The target is the ribosomal silencing factor RsfS from the Terrabacteria group.

Target sequence: MSELGSDNFQVEPSEHPVLDTHTAVRSEESRAMALRVAEVISDTPASDTLVIDIQDLSSVADYFVICSGDNDRQVRAISRELLDRFEEAGLRPRRQEGDPSSGWMVMDYGDVIVHIFNTRQREFYRLEELWAEAPTLLAIQ

Starting binder: MSRRERRRERRRRRLRREYMRAISRLLKLIGRLPEPGEEAEDPEAEAELRREIAEAREEVREVAAQQ

All structures and outcomes here are computed predictions, and none has been measured.

## Step 1: R16K/I23V

Problem: What do two conservative swaps, R16K/I23V, do in the binder's first helix?

Solution: The modelled interface deteriorates sharply, so the starting design remains the reference, the best so far. R16 forms salt bridges with target D108 and D111, hydrogen-bonds to the V60 and G110 backbones and lies against I113. Lysine, lacking arginine's broad guanidinium group, keeps only D108 and G110 of these. The smaller V23 also largely withdraws from target W104 and V106, so either swap could be responsible.

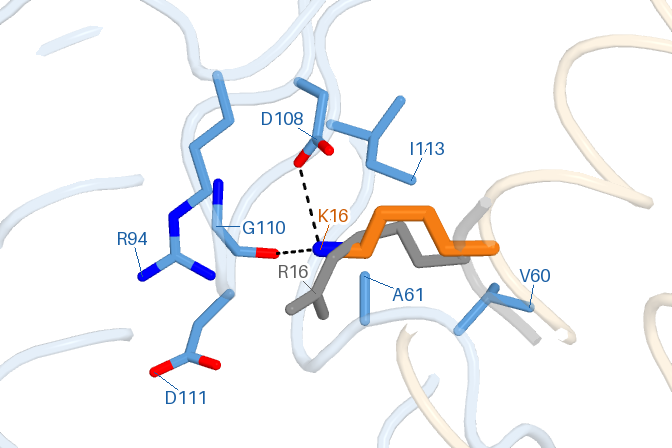
R16K beside target D108, G110 and D111, with the old side chain gray, the new one orange and target residues blue. Only one of the repeated predictions is pictured each time, with dashes for its possible hydrogen bonds; the description keeps to bonds found in a majority of the models.

## Step 2: L15E/R16L/S24A

Problem: How does the first helix respond to L15E/R16L/S24A?

Solution: The variant underperforms heavily in silico and cannot be placed reliably on the target. Leucine cannot reproduce R16's salt bridges, alanine lacks the hydroxyl that S24 offers target E97, and E15 adds charge where leucine brushed target V60. Any of these might contribute.

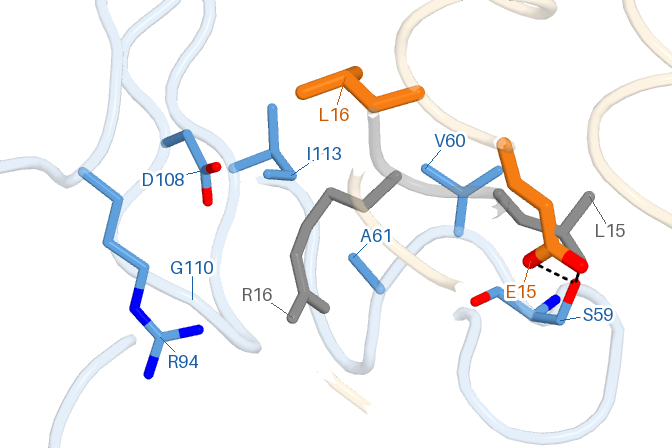
R16L and L15E near target S59, V60 and D108.

## Step 3: R12K/R16L

Problem: Suppose two first-helix arginines change, as R12K/R16L. What follows?

Solution: The modelled interface deteriorates greatly. K12 preserves the salt bridges to target D62 and D111, whereas L16 only rests against target D108 and I113. The lost polar bonds at position 16 are the likelier cause.

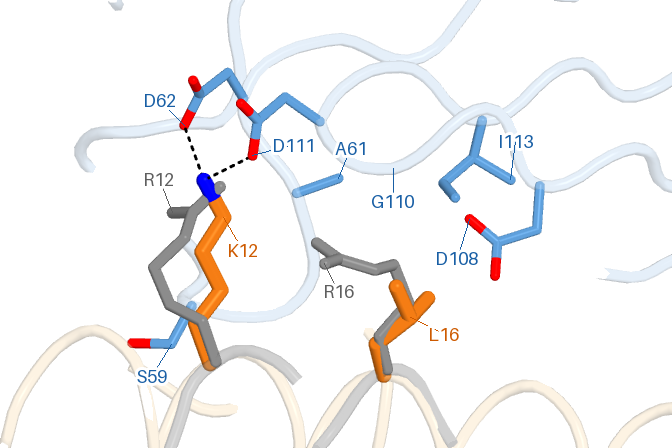
R16L and R12K with target D62, D108, D111 and I113.

## Step 4: L27V/A65S

Problem: What comes of L27V/A65S, one swap in each helix?

Solution: In silico, the variant is about level with the reference, which stays. V27 trades target E97 for G98 while keeping a hydrophobic contact with W104, which may suffice. Binder position 65 only skims the target as either alanine or serine.

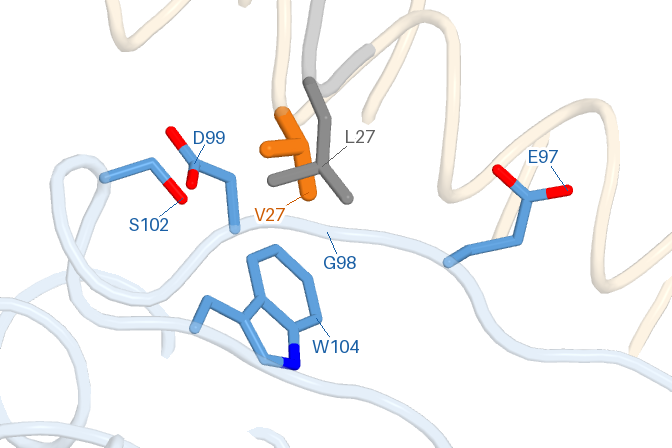
L27V beside target E97, G98 and W104.

## Step 5: L15R/V63K

Problem: L15R/V63K adds a positive charge to each helix. How does it fare?

Solution: It underperforms the reference in silico. R15 gains a hydrogen bond to target S59, and K63 only grazes target S58 and V60. Meanwhile binder Y19 loses its hydrogen bond to target H115, a loss that may outweigh the gain.

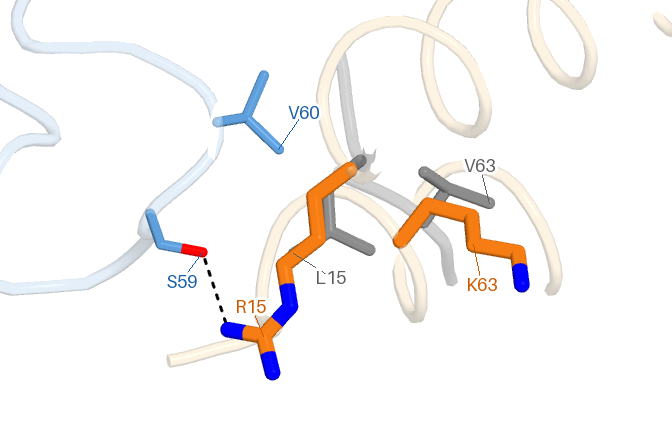
L15R and V63K near target S59 and V60.

## Step 6: E5D

Problem: Does shortening an acid early in the first helix, E5D, matter?

Solution: The modelled interface is essentially unchanged, and the swap is not kept. E5 leans on target H22, while D5 scarcely reaches target L19 and H22, suggesting that this contact contributes little.

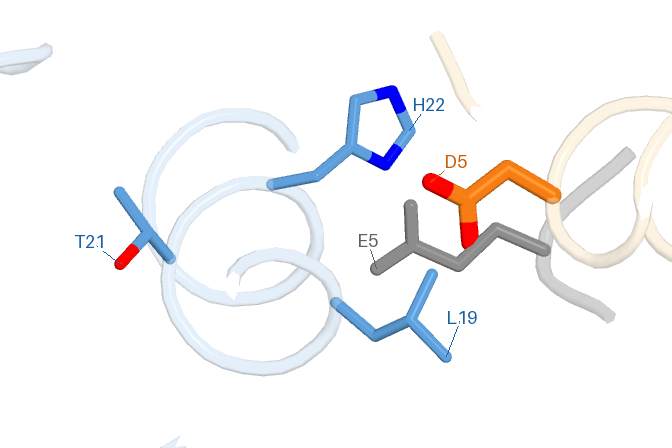
E5D with target L19, T21 and H22.

## Step 7: R21E/S24G

Problem: R21E/S24G reverses a charge and removes a side chain in the first helix. What is the effect?

Solution: The modelled interface improves, and this becomes the reference. R21 has no lasting partner, but E21 forms a salt bridge with target R95. G24 gives up serine's hydrogen bond to target E97, and binder I23 now settles against that glutamate, perhaps using the freed space. Either charge matching or closer fit could explain the gain.

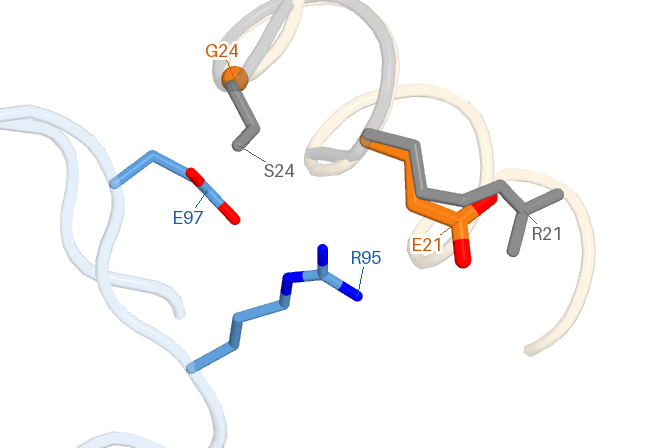
S24G and R21E beside target R95 and E97.

## Step 8: R61P/Q67P

Problem: What happens with prolines in the second helix and the tail, R61P/Q67P?

Solution: The pair underperforms in silico. P61 loses arginine's hydrogen bond to the target Y125 backbone. P67 loses the bonds to target L57 and S59, and binder Q66's backbone pairing with S59 goes too. Proline has no backbone NH to donate and restricts chain shape, which plausibly suits neither site.

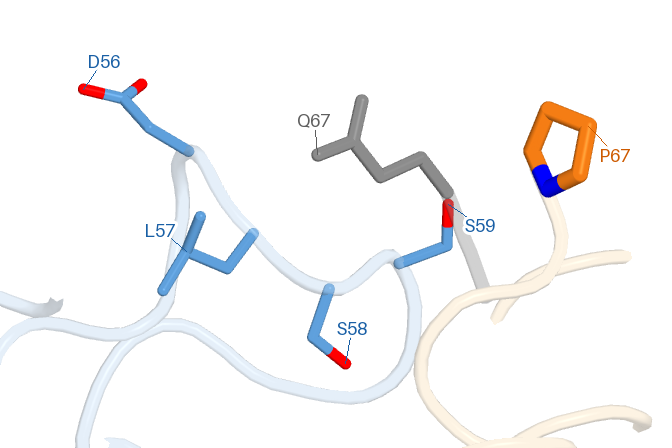
Q67P alongside target D56, L57, S58 and S59.

## Step 9: E48R

Problem: What does the charge reversal E48R do in the second helix?

Solution: It makes no appreciable difference in silico, and the reference stands. Neither side chain engages the target consistently, which probably explains the indifference.

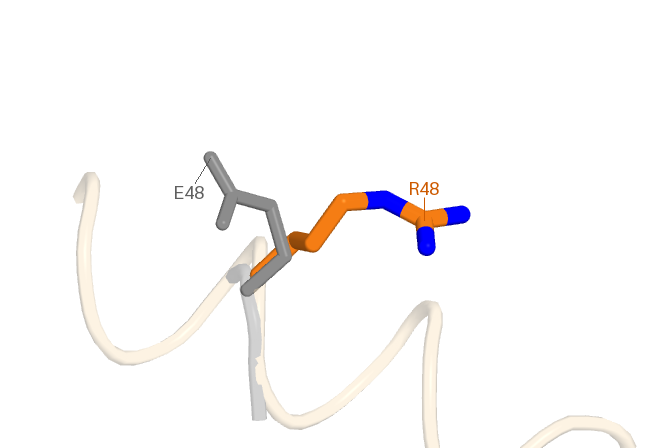
E48R, with no target residue close enough to be drawn.

## Step 10: E5L/R12L/Q67L

Problem: How do leucines in the first helix and the tail, E5L/R12L/Q67L, perform?

Solution: The modelled interface deteriorates severely, leaving no trustworthy binding arrangement. Leucine can replace neither R12's salt bridges to target D62 and D111 nor Q67's side-chain bond to the target L57 backbone. Removing the charge facing those acids is a plausible cause, though it is not tested alone.

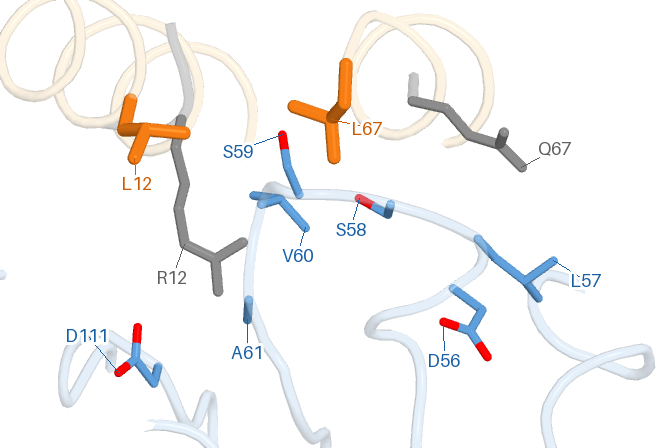
R12L and Q67L near target L57, S59 and D111.

## Step 11: L15M/E21N

Problem: Where does L15M/E21N, in the first helix, leave the design?

Solution: It roughly ties the reference in silico and is not adopted. M15, like leucine, only brushes target S59 and V60. N21 replaces the salt bridge to target R95 with a hydrogen bond, so a neutral polar partner appears adequate.

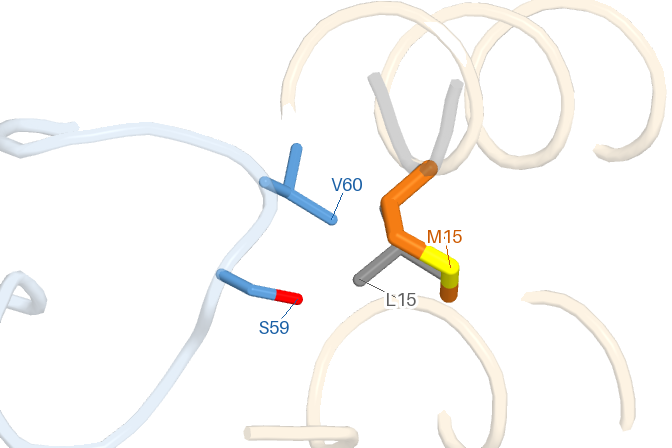
L15M beside target S59 and V60.

## Step 12: R12K/R61V/Q67R

Problem: R12K/R61V/Q67R alters both helices and the tail. What results?

Solution: The variant outperforms the reference in silico and replaces it. K12 keeps the salt bridges to target D62 and D111 and adds contact with S59. R67 hydrogen-bonds to the backbone of target D56 instead of L57, while still lying against L57 and holding S59. V61 gives up the bond to target Y125. No swap earns sole credit, but the tolerance of K12 points further to R16L as the trouble in step 3.

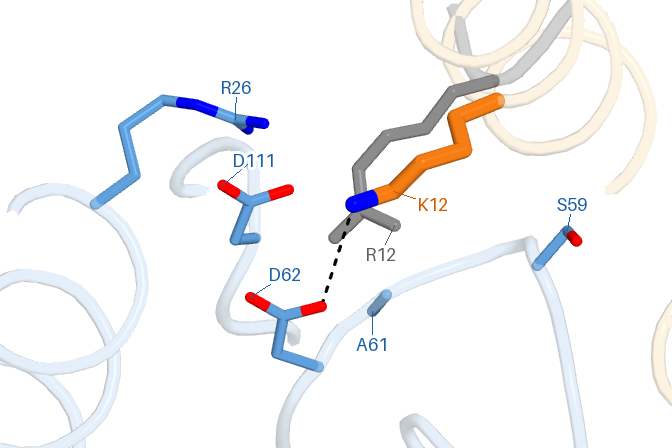
R12K among target R26, S59, D62 and D111.

## Step 13: R8K/R16I/E21R

Problem: What if the first helix's charges are rearranged by R8K/R16I/E21R?

Solution: The design underperforms by a wide margin in silico. I16 touches target I113 but forfeits the bonds to V60, G110 and D111. R21 loses the salt bridge to target R95, and binder R17 now sits by that like charge. Position 8 has no stable contact either way. Given the earlier steps, losing R16 is the chief suspect.

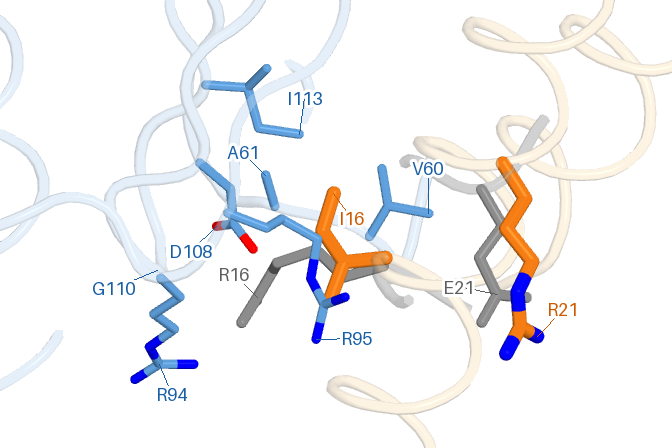
R16I and E21R with target R95, D108, G110 and I113.

## Step 14: E5D/E9Y/L27V

Problem: How do the first-helix swaps E5D/E9Y/L27V work together?

Solution: The modelled interface deteriorates. In the reference, binder E9 forms a salt bridge with target R26, which uncharged Y9 cannot make. V27 and binder I23 both lose target E97, although I23 regains target W104. Since E5D and L27V appear harmless on the starting design, E9Y is the likeliest cause, but the background has changed.

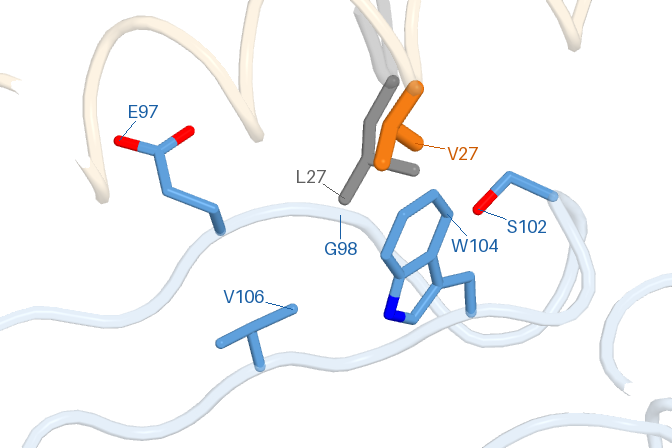
L27V near target E97, G98, W104 and V106.

## Step 15: L15Q/R67Y

Problem: What does L15Q/R67Y bring to the first helix and the tail?

Solution: This combination underperforms in silico. Q15 hydrogen-bonds to target S59, but binder R11 loses its own bond to that serine. Y67 lies along target D56, L57 and S58 without R67's hydrogen bonds, suggesting that this loop prefers polar bonding to packing alone.

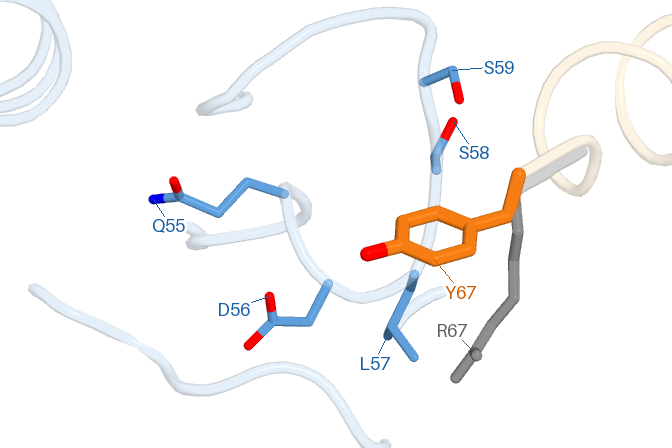
R67Y along target D56, L57, S58 and S59.

## Step 16: Y19N

Problem: Y19N exchanges a ring for a small amide in the first helix. With what consequence?

Solution: The modelled interface deteriorates steeply. Y19 nestles among target V60, F64, I113 and H115 and hydrogen-bonds to H115, while N19 keeps only V60. This lone swap isolates the tyrosine's importance, probably because asparagine is too short and polar to fill a largely hydrophobic site.

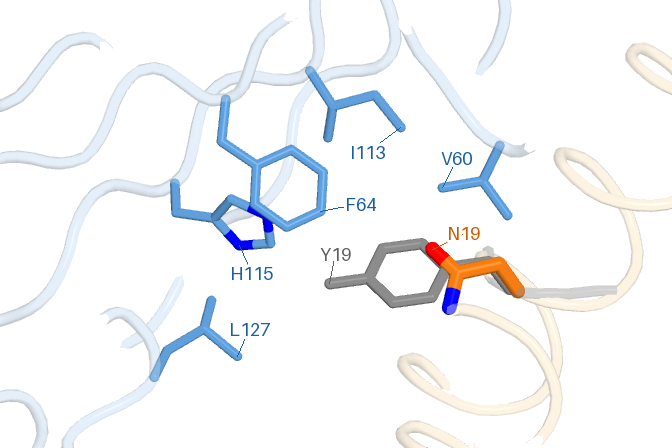
Y19N among target V60, F64, I113 and H115.

## Step 17: R57Y

Problem: How does an aromatic swap in the second helix, R57Y, compare?

Solution: It outperforms the reference in silico and is kept. R57 touches target Y125 and bonds to its backbone, whereas Y57 sits against both W104 and Y125 of the target. The aromatic packing apparently outweighs losing that bond and the salt bridge between binder E21 and target R95.

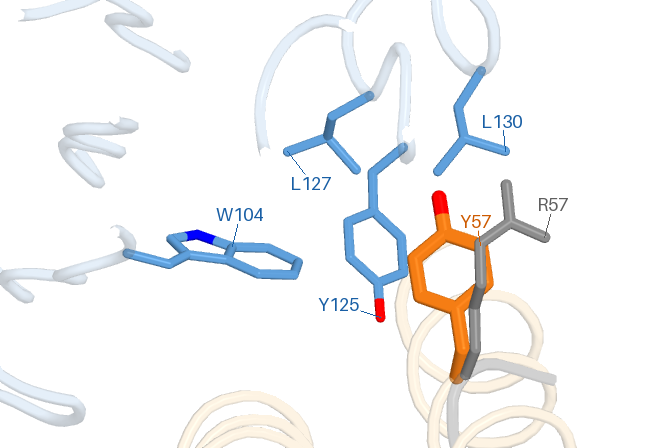
R57Y beside target W104, Y125, L127 and L130.

## What the predictions favor

The best design carries R12K/R21E/S24G/R57Y/R61V/Q67R. It far outperforms the start in silico, with a confidently predicted interface.

Final binder: MSRRERRRERRKRRLRREYMEAIGRLLKLIGRLPEPGEEAEDPEAEAELRREIAEAYEEVVEVAAQR

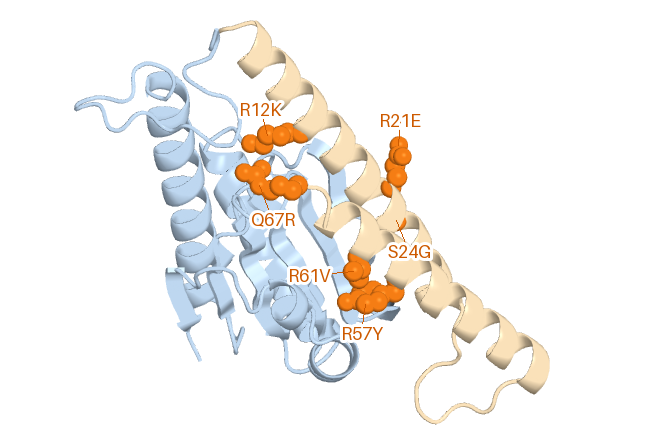
The final complex, with the target pale blue, the binder pale orange and side chains that differ from the start as orange spheres.

The predictions favor positive charge facing target D62, D108 and D111. Binder position 12 accepts lysine or arginine, while position 16 appears to need arginine: every variant replacing it falls far behind, though each carries other swaps. Beside these charges, binder Y19 supplies a ring for the target's V60, F64 and I113 patch and a hydroxyl for H115.

Further along, hydrophobic binder residues M20, I23, L26, L27 and I30 cover the surface around target V106 and W104, and tyrosine at binder position 57 spans target W104 and Y125. The target loop from D56 to S59 appears to favor hydrogen bonds, supplied by binder R11, A64, Q66 and R67.

The predictions argue against replacing R16 or shrinking Y19. Less certainly, because the swaps come in groups, they disfavor removing the charge at binder position 9 or 12, strongly polar residues at 15, tyrosine at 67, and prolines in the second helix or tail.